Researcher: A phenylalanine in a loop rich in charged residues marks this site on the target, late endosomal/lysosomal adaptor and MAPK and MTOR activator 4, from Echinozoa. The binder is a nanobody, and each chain is numbered sequentially.

The target: MSVPPHNLENVPDQLGYLVLNQEGAVLSSAGDLENDERTARILLNMVRLACKVRISEDKLDFFKRLSVIFDSFLYVATISNHRIYISKRKLMPKDPVQA

The starting nanobody: QVQLQESGGGLVQPGGSLRLSCAASGSISDILNSGWYRQTPGNQRELVATISFVPTADYADSLKGRFTISRENAENTVYLQMNSLKPEDTAIYYCKYIISGYDDSVELYWGQGTQVTVSS

Modelled complex:
Amino acid sequence: MSVPPHNLENVPDQLGYLVLNQEGAVLSSAGDLENDERTARILLNMVRLACKVRISEDKLDFFKRLSVIFDSFLYVATISNHRIYISKRKLMPKDPVQA
Amino acid sequence: QVQLQESGGGLVQPGGSLRLSCAASGSISDILNSGWYRQTPGNQRELVATISFVPTADYADSLKGRFTISRENAENTVYLQMNSLKPEDTAIYYCKYIISGYDDSVELYWGQGTQVTVSS
Repeated sequence: MSVPPHNLENVPDQLGYLVLNQEGAVLSSAGDLENDERTARILLNMVRLACKVRISEDKLDFFKRLSVIFDSFLYVATISNHRIYISKRKLMPKDPVQA
Repeated sequence: QVQLQESGGGLVQPGGSLRLSCAASGSISDILNSGWYRQTPGNQRELVATISFVPTADYADSLKGRFTISRENAENTVYLQMNSLKPEDTAIYYCKYIISGYDDSVELYWGQGTQVTVSS
């Protein structure tokens, strides 16, 4: 089953979402990210920096998914259909790191 | 499925200007990054300029101020305006695209190259 980008509310454990156009304008927001222009600007700047990454000029060096992980939540950003999609998701407690 | 067409190269005298263009066509959902690189015989390709998805231009330090990258989203075309050209700018110029398709594939494409020659 595929989840279309405009159905962000169907993402499991989602606390909010944000849809930006290529220029960085907010097209849609919901949940924890609704009307939070400061957080949207911060997240846009993080995506903008990730879009500039050049690691190897002869190899593909562009992200498919950008994840920024905090103690109790994370952001996941993807680019599709001329838009930036950002989901804020609840982070379940992690098991201890496998040694 | 993606074709690149470069144009705008040629012979120019020192101090002159050229505008390179690179049009991408085919199965393109998004242009994630694009740019220009150049290469002289016996050397590696070197960065000239790039322009990102959230459009931000970036330039090789030595070329800042003389070269300008831009893009036309409606035509999937990236341009390089080169001013105040010097003999050391003589090289083959390649466009580079990072493109996503409608199946979420992400692929890198290089153009065939266009010769720029700066000499009297």

Modeller: Every structure and binding effect here is computed, and none is measured. Each mutant is built on the best design so far, the incumbent, and compared with it. Substitutions are always the binder's.

Researcher: Lys96 in CDR3 forms a salt bridge with target Glu57 and hydrogen-bonds to its backbone. True or false: Lys96 to Leu would outperform the starting design.

Modeller: False, it is predicted to underperform. No reliable pose emerges, probably because leucine offers that acidic spot no polar partner.

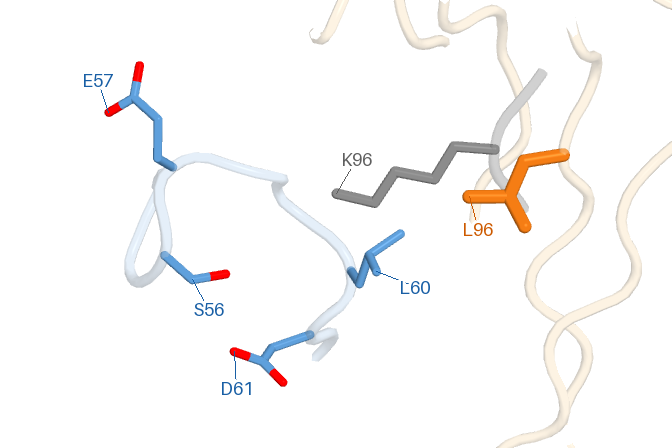
Lys96 to Leu near target Glu57 and Leu60, with the old side chain gray, the new one orange and target residues blue. Each close-up shows one of several predicted models, with close polar atoms joined by dashes; only those that persist from model to model count as bonds in the text.

Researcher: Asn33 in CDR1 grazes target Cys51. True or false: with Asn33 to Glu, binding falls short of the incumbent's.

Modeller: False; predicted binding is about as good. Glu33 bridges to target Arg54, but binder Asp58 loses its own bridge there, so the two may cancel.

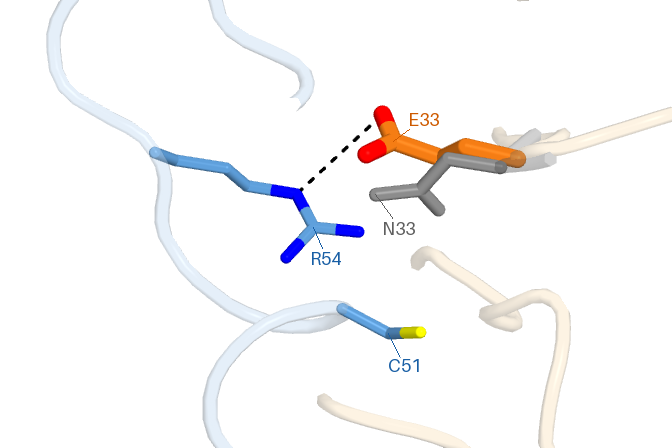
Asn33 to Glu beside target Cys51 and Arg54.

Researcher: Thr56 in CDR2 rests on target Lys52, and Val106 in CDR3 on target Leu60. Are Thr56 to Ser and Val106 to Tyr likely to hurt?

Modeller: No, they should help greatly, and this mutant becomes the incumbent. Ser56 touches target Arg48 and Lys52, and binder Asp58 gains a bridge to Lys52. Tyr106 spans target Leu60, Phe62 and Lys64 and hydrogen-bonds to the Phe63 backbone. A large polar ring plausibly suits that loop, though neither substitution is isolated.

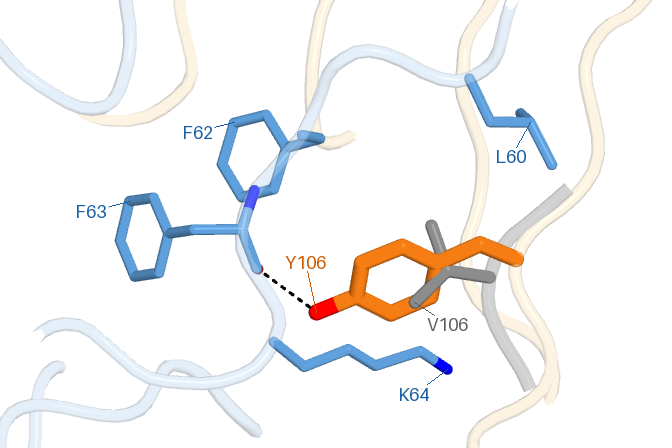
Val106 to Tyr with target Leu60, Phe62, Phe63 and Lys64.

Researcher: In CDR3, Glu107 brushes target Leu60, while Leu108 lies against target Lys59 and Leu60. Glu107 to Lys with Leu108 to Glu: good idea or bad?

Modeller: Bad idea; predicted binding drops. Lys107 finds no lasting contact, Glu108 hardly reaches Leu60, and binder Tyr37 loses target Glu57. Lost hydrophobic packing is a likely cause.

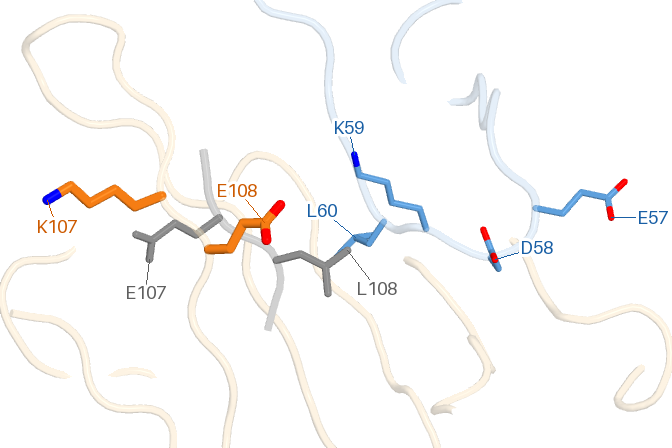
Leu108 to Glu and Glu107 to Lys near target Lys59 and Leu60.

Researcher: Ser29 in CDR1 skims target Asn81 and His82, and Tyr106 covers the target's Phe62 loop. True or false: Ser29 to Thr with Tyr106 to Leu would beat the incumbent.

Modeller: False, the prediction is weaker binding. Thr29 stays marginal. Leu106 keeps the packing but lacks the bond to Phe63, which may explain the loss.

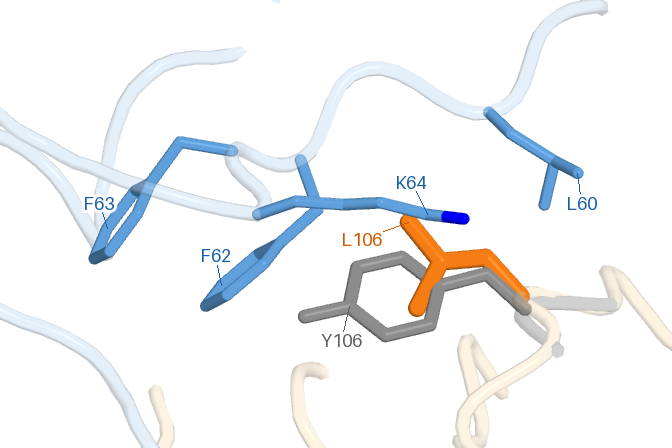
Tyr106 to Leu against target Leu60, Phe62, Phe63 and Lys64.

Researcher: Ser29 still only skims that pair. True or false: with Ser29 to Arg, the nanobody no longer binds as well.

Modeller: False; it is predicted to bind better and becomes the incumbent. Arg29 settles against target Ser80 and Asn81, presumably thanks to its longer reach.

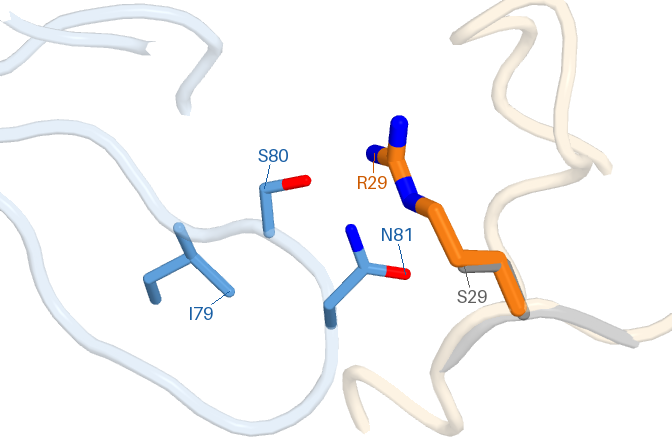
Ser29 to Arg beside target Ile79, Ser80 and Asn81.

Researcher: Ser52 in CDR2 contacts target Cys51. Is Ser52 to Thr likely to hurt?

Modeller: No, the modelled interaction stays about the same, so serine remains. Thr52 also reaches target Lys52, but binder Ser56 loses that contact, apparently an even trade.

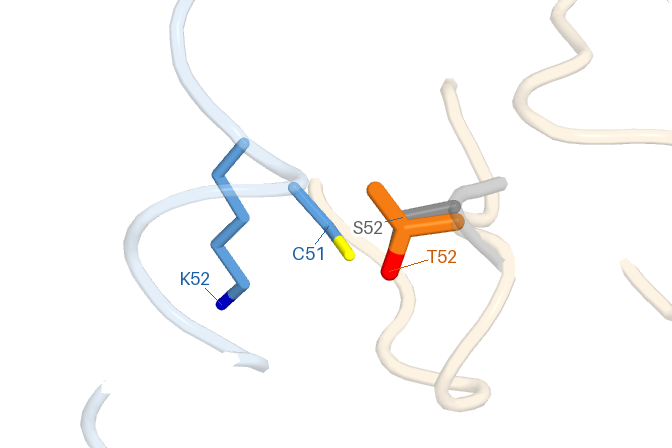
Ser52 to Thr next to target Cys51 and Lys52.

Researcher: Asp30 touches target Ser80 and Asn81 and hydrogen-bonds to the Asn81 and His82 backbone. Leu32 sits on target Phe62, and Leu108 on target Asp58, Lys59 and Leu60. Asp30 to Gln, Leu32 to Arg and Leu108 to Tyr: good idea or bad?

Modeller: Bad idea; computed binding falls steeply. The pose shifts, Gln30 holds only His82, Arg32 adds a bond to the target's Ile79 backbone, and Tyr108 scarcely touches the loop. Larger side chains may displace the binder, but none can be singled out.

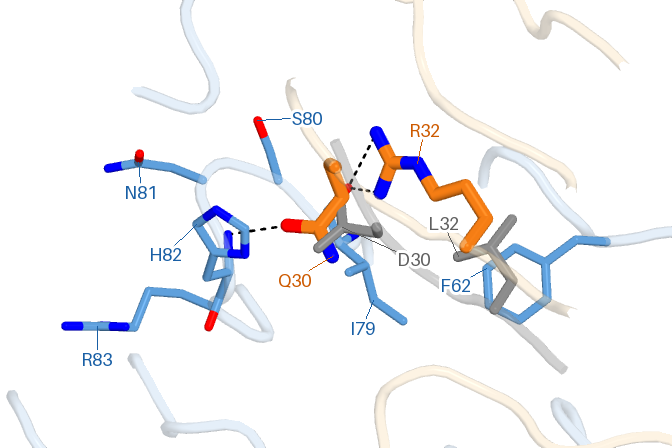
Asp30 to Gln and Leu32 to Arg among target Phe62, Ile79, Asn81 and His82.

Researcher: Lys96 still pairs with target Glu57. True or false: Lys96 to Gln would outperform the incumbent.

Modeller: False, the two roughly tie in prediction, and lysine stays. Gln96 loses the salt bridge but keeps the backbone bond and adds one to target Arg54. Set beside leucine, this suggests that hydrogen bonding matters more here than charge.

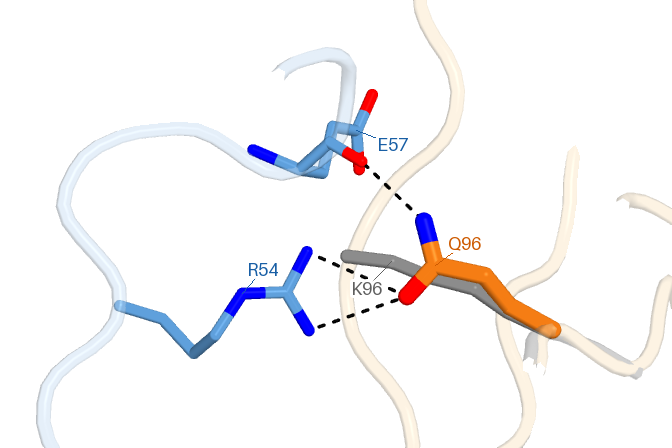
Lys96 to Gln with target Arg54 and Glu57.

Researcher: Arg29 touches target Ser80 and Asn81, and Ser52 target Cys51. Phe53 nestles among target Gln22, Ile79, His82 and Ile84. True or false: Arg29 to Gly, Ser52 to Gly and Phe53 to Trp leave binding weaker.

Modeller: True, it is predicted to be far weaker, with no dependable pose. Tryptophan may crowd the pocket, or the glycines may shed contacts and loosen the loops.

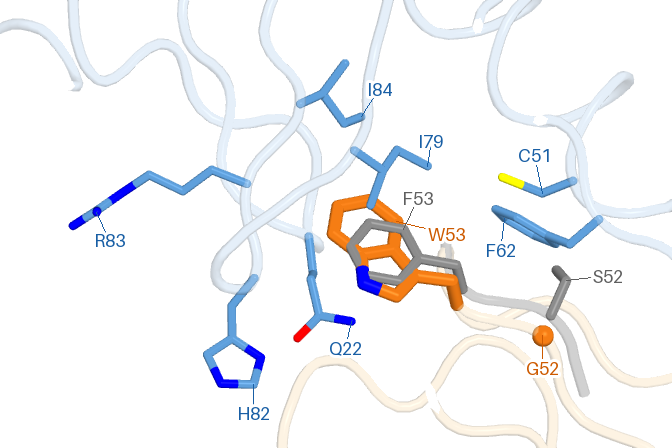
Phe53 to Trp and Ser52 to Gly near target Gln22, Cys51, Ile79, His82 and Ile84.

Researcher: Leu108 lies along target Asp58, Lys59 and Leu60. Is Leu108 to Ile likely to hurt?

Modeller: Yes, it likely hurts badly. Ile108 keeps only Leu60, and farther off, binder Arg29 loses its packing and binder Asp58 its bridge to target Lys52. Both residues are hydrophobic, so shape seems decisive: isoleucine branches closer to the backbone.

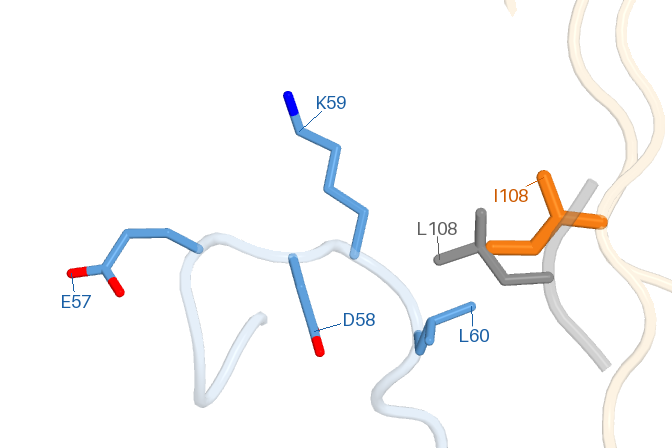
Leu108 to Ile beside target Asp58, Lys59 and Leu60.

Researcher: Arg29 meets target Ser80 and Asn81, and Leu108 the stretch ending at target Leu60. Arg29 to Asn with Leu108 to Ser: good idea or bad?

Modeller: Bad idea; expected affinity declines. Asn29 merely grazes target His82, and Ser108 has no stable partner. Both are probably too short.

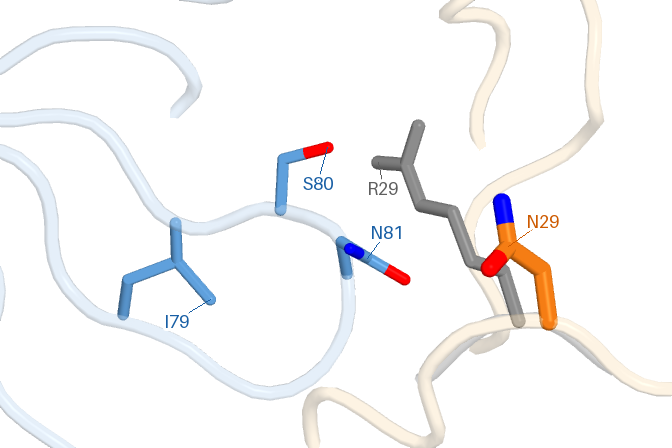
Arg29 to Asn near target Ile79, Ser80 and Asn81.

Researcher: Leu32 rests on target Phe62, and Leu108 on that same stretch. True or false: Leu32 to His with Leu108 to Val would beat the incumbent.

Modeller: False, it is predicted to fall far behind, and no convincing pose forms. Valine branches like isoleucine, and histidine puts polarity against Phe62; either could be responsible.

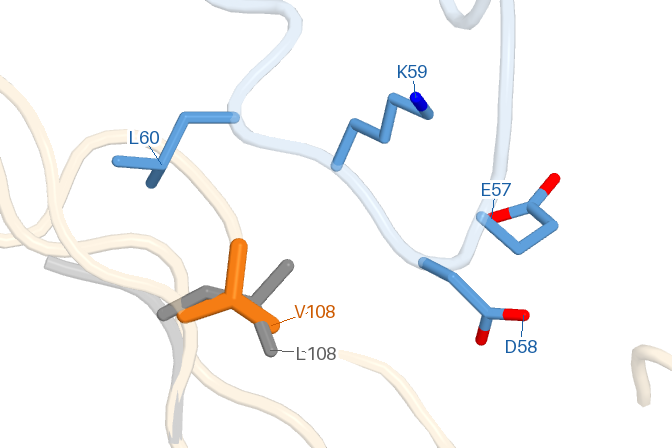
Leu108 to Val, overlaid on the earlier design's pose, with target Asp58, Lys59 and Leu60.

Researcher: Arg29 contacts target Ser80 and Asn81, while Tyr106 covers target Leu60, Phe62 and Lys64 and bonds to Phe63. True or false: Arg29 to Thr with Tyr106 to Ile weakens binding.

Modeller: True, modelled binding is poorer. Thr29 retains only Asn81, and Ile106, like leucine, packs without bonding to Phe63. Both losses may contribute.

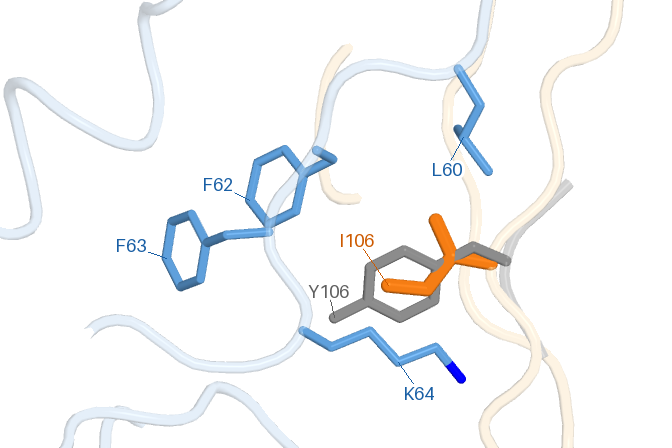
Tyr106 to Ile against target Leu60, Phe62, Phe63 and Lys64.

Researcher: Asn33 brushes target Cys51 and Arg54, Ala57 has no regular partner, and Glu107 skims target Leu60. Are Asn33 to Asp, Ala57 to Ile and Glu107 to Lys likely to hurt?

Modeller: No, they should help, and all three enter the incumbent. Asp33 bridges to Arg54 and, unlike glutamate, leaves binder Asp58's bridge intact. Ile57 and Lys107 add no direct contact, but binder Asp104 now pairs with target Lys64. The new ion pairs may explain the gain, without crediting any one substitution.

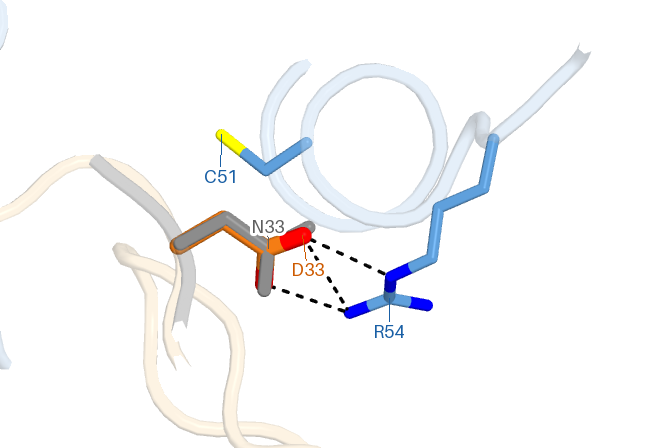
Asn33 to Asp beside target Cys51 and Arg54.

Researcher: Asp30 packs against target Ser80 and Asn81 and bonds to the Asn81 and His82 backbone. Asp30 to Thr: good idea or bad?

Modeller: Bad idea; predicted binding slips. Thr30 keeps the hydrogen bonds but loses the packing, and binder Asp104 parts from target Lys64. Those bonds alone seem insufficient.

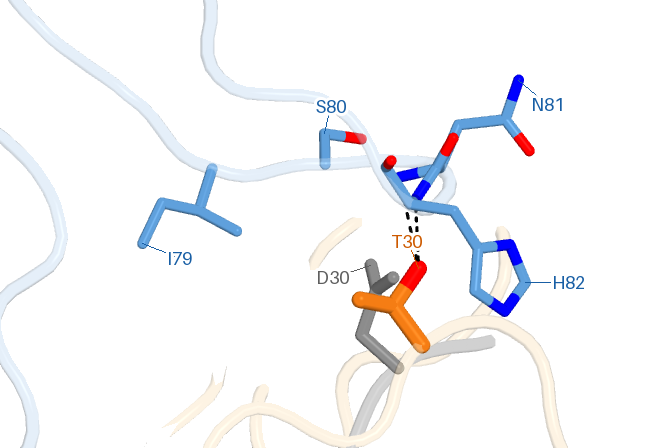
Asp30 to Thr with target Ser80, Asn81 and His82.

Researcher: Arg29 and Asp30 hold the target's Asn81 turn, and Tyr106 its Phe62 loop. True or false: Arg29 to Thr, Asp30 to Thr and Tyr106 to Trp would outperform the incumbent.

Modeller: False, the mutant is expected to do far worse. The threonines hydrogen-bond without packing. Trp106 leaves Leu60 and bonds to the Phe62 backbone instead of Phe63, while binder Tyr37 loses target Glu57. Disturbing both regions probably compounds the cost.

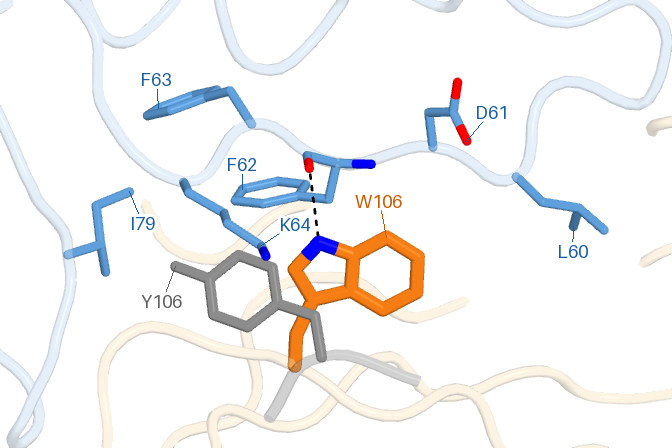
Tyr106 to Trp among target Leu60, Asp61, Phe62, Phe63 and Lys64.

Researcher: Asp33 pairs with target Arg54, and Ser56 touches target Arg48 and Lys52. True or false: with Asp33 to Arg and Ser56 to Asp, binding weakens.

Modeller: False; predicted binding holds about level, and the incumbent stays. Arg33 bridges to target Asp61 and bonds to the Val53 backbone, while Asp56 bridges to Arg48. These may offset the Arg54 contacts lost by binder Asp33 and Thr50.

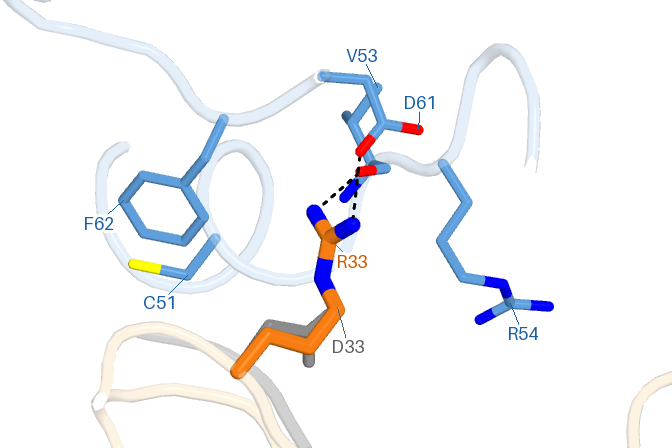
Asp33 to Arg near target Val53, Arg54 and Asp61.

Researcher: Which design is best overall?

Modeller: The one carrying Ser29 to Arg, Asn33 to Asp, Thr56 to Ser, Ala57 to Ile, Val106 to Tyr and Glu107 to Lys. It is predicted to bind far better than the start, with a confidently modelled interface.

Its sequence: QVQLQESGGGLVQPGGSLRLSCAASGSIRDILDSGWYRQTPGNQRELVATISFVPSIDYADSLKGRFTISRENAENTVYLQMNSLKPEDTAIYYCKYIISGYDDSYKLYWGQGTQVTVSS

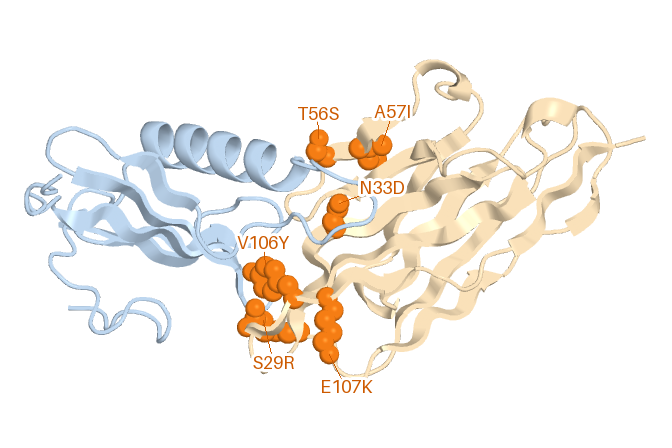
The final complex, with the target pale blue, the binder pale orange and side chains differing from the start as orange spheres.

Researcher: What does this target want from a binder?

Modeller: The predictions favor hydrophobic cover for the target's Leu60 and Phe62 loop from binder Leu32, Ile98, Leu108 and Tyr106, with the tyrosine also bonding to its backbone. Binder Phe53 fills the pocket by target Ile79 and Ile84, while a long Arg29 and Asp30 hold the Asn81 turn. Binder acids at 33, 58 and 104 meet target Arg54, Lys52 and Lys64, though position 33 allows other arrangements. Position 96 needs a hydrogen-bond donor for target Glu57.

They disfavor leucine at 96, threonine at 30 and, most sharply among single substitutions, isoleucine at 108. Every mutant replacing Leu108 or Tyr106 is predicted to lose ground, although most carry other substitutions too.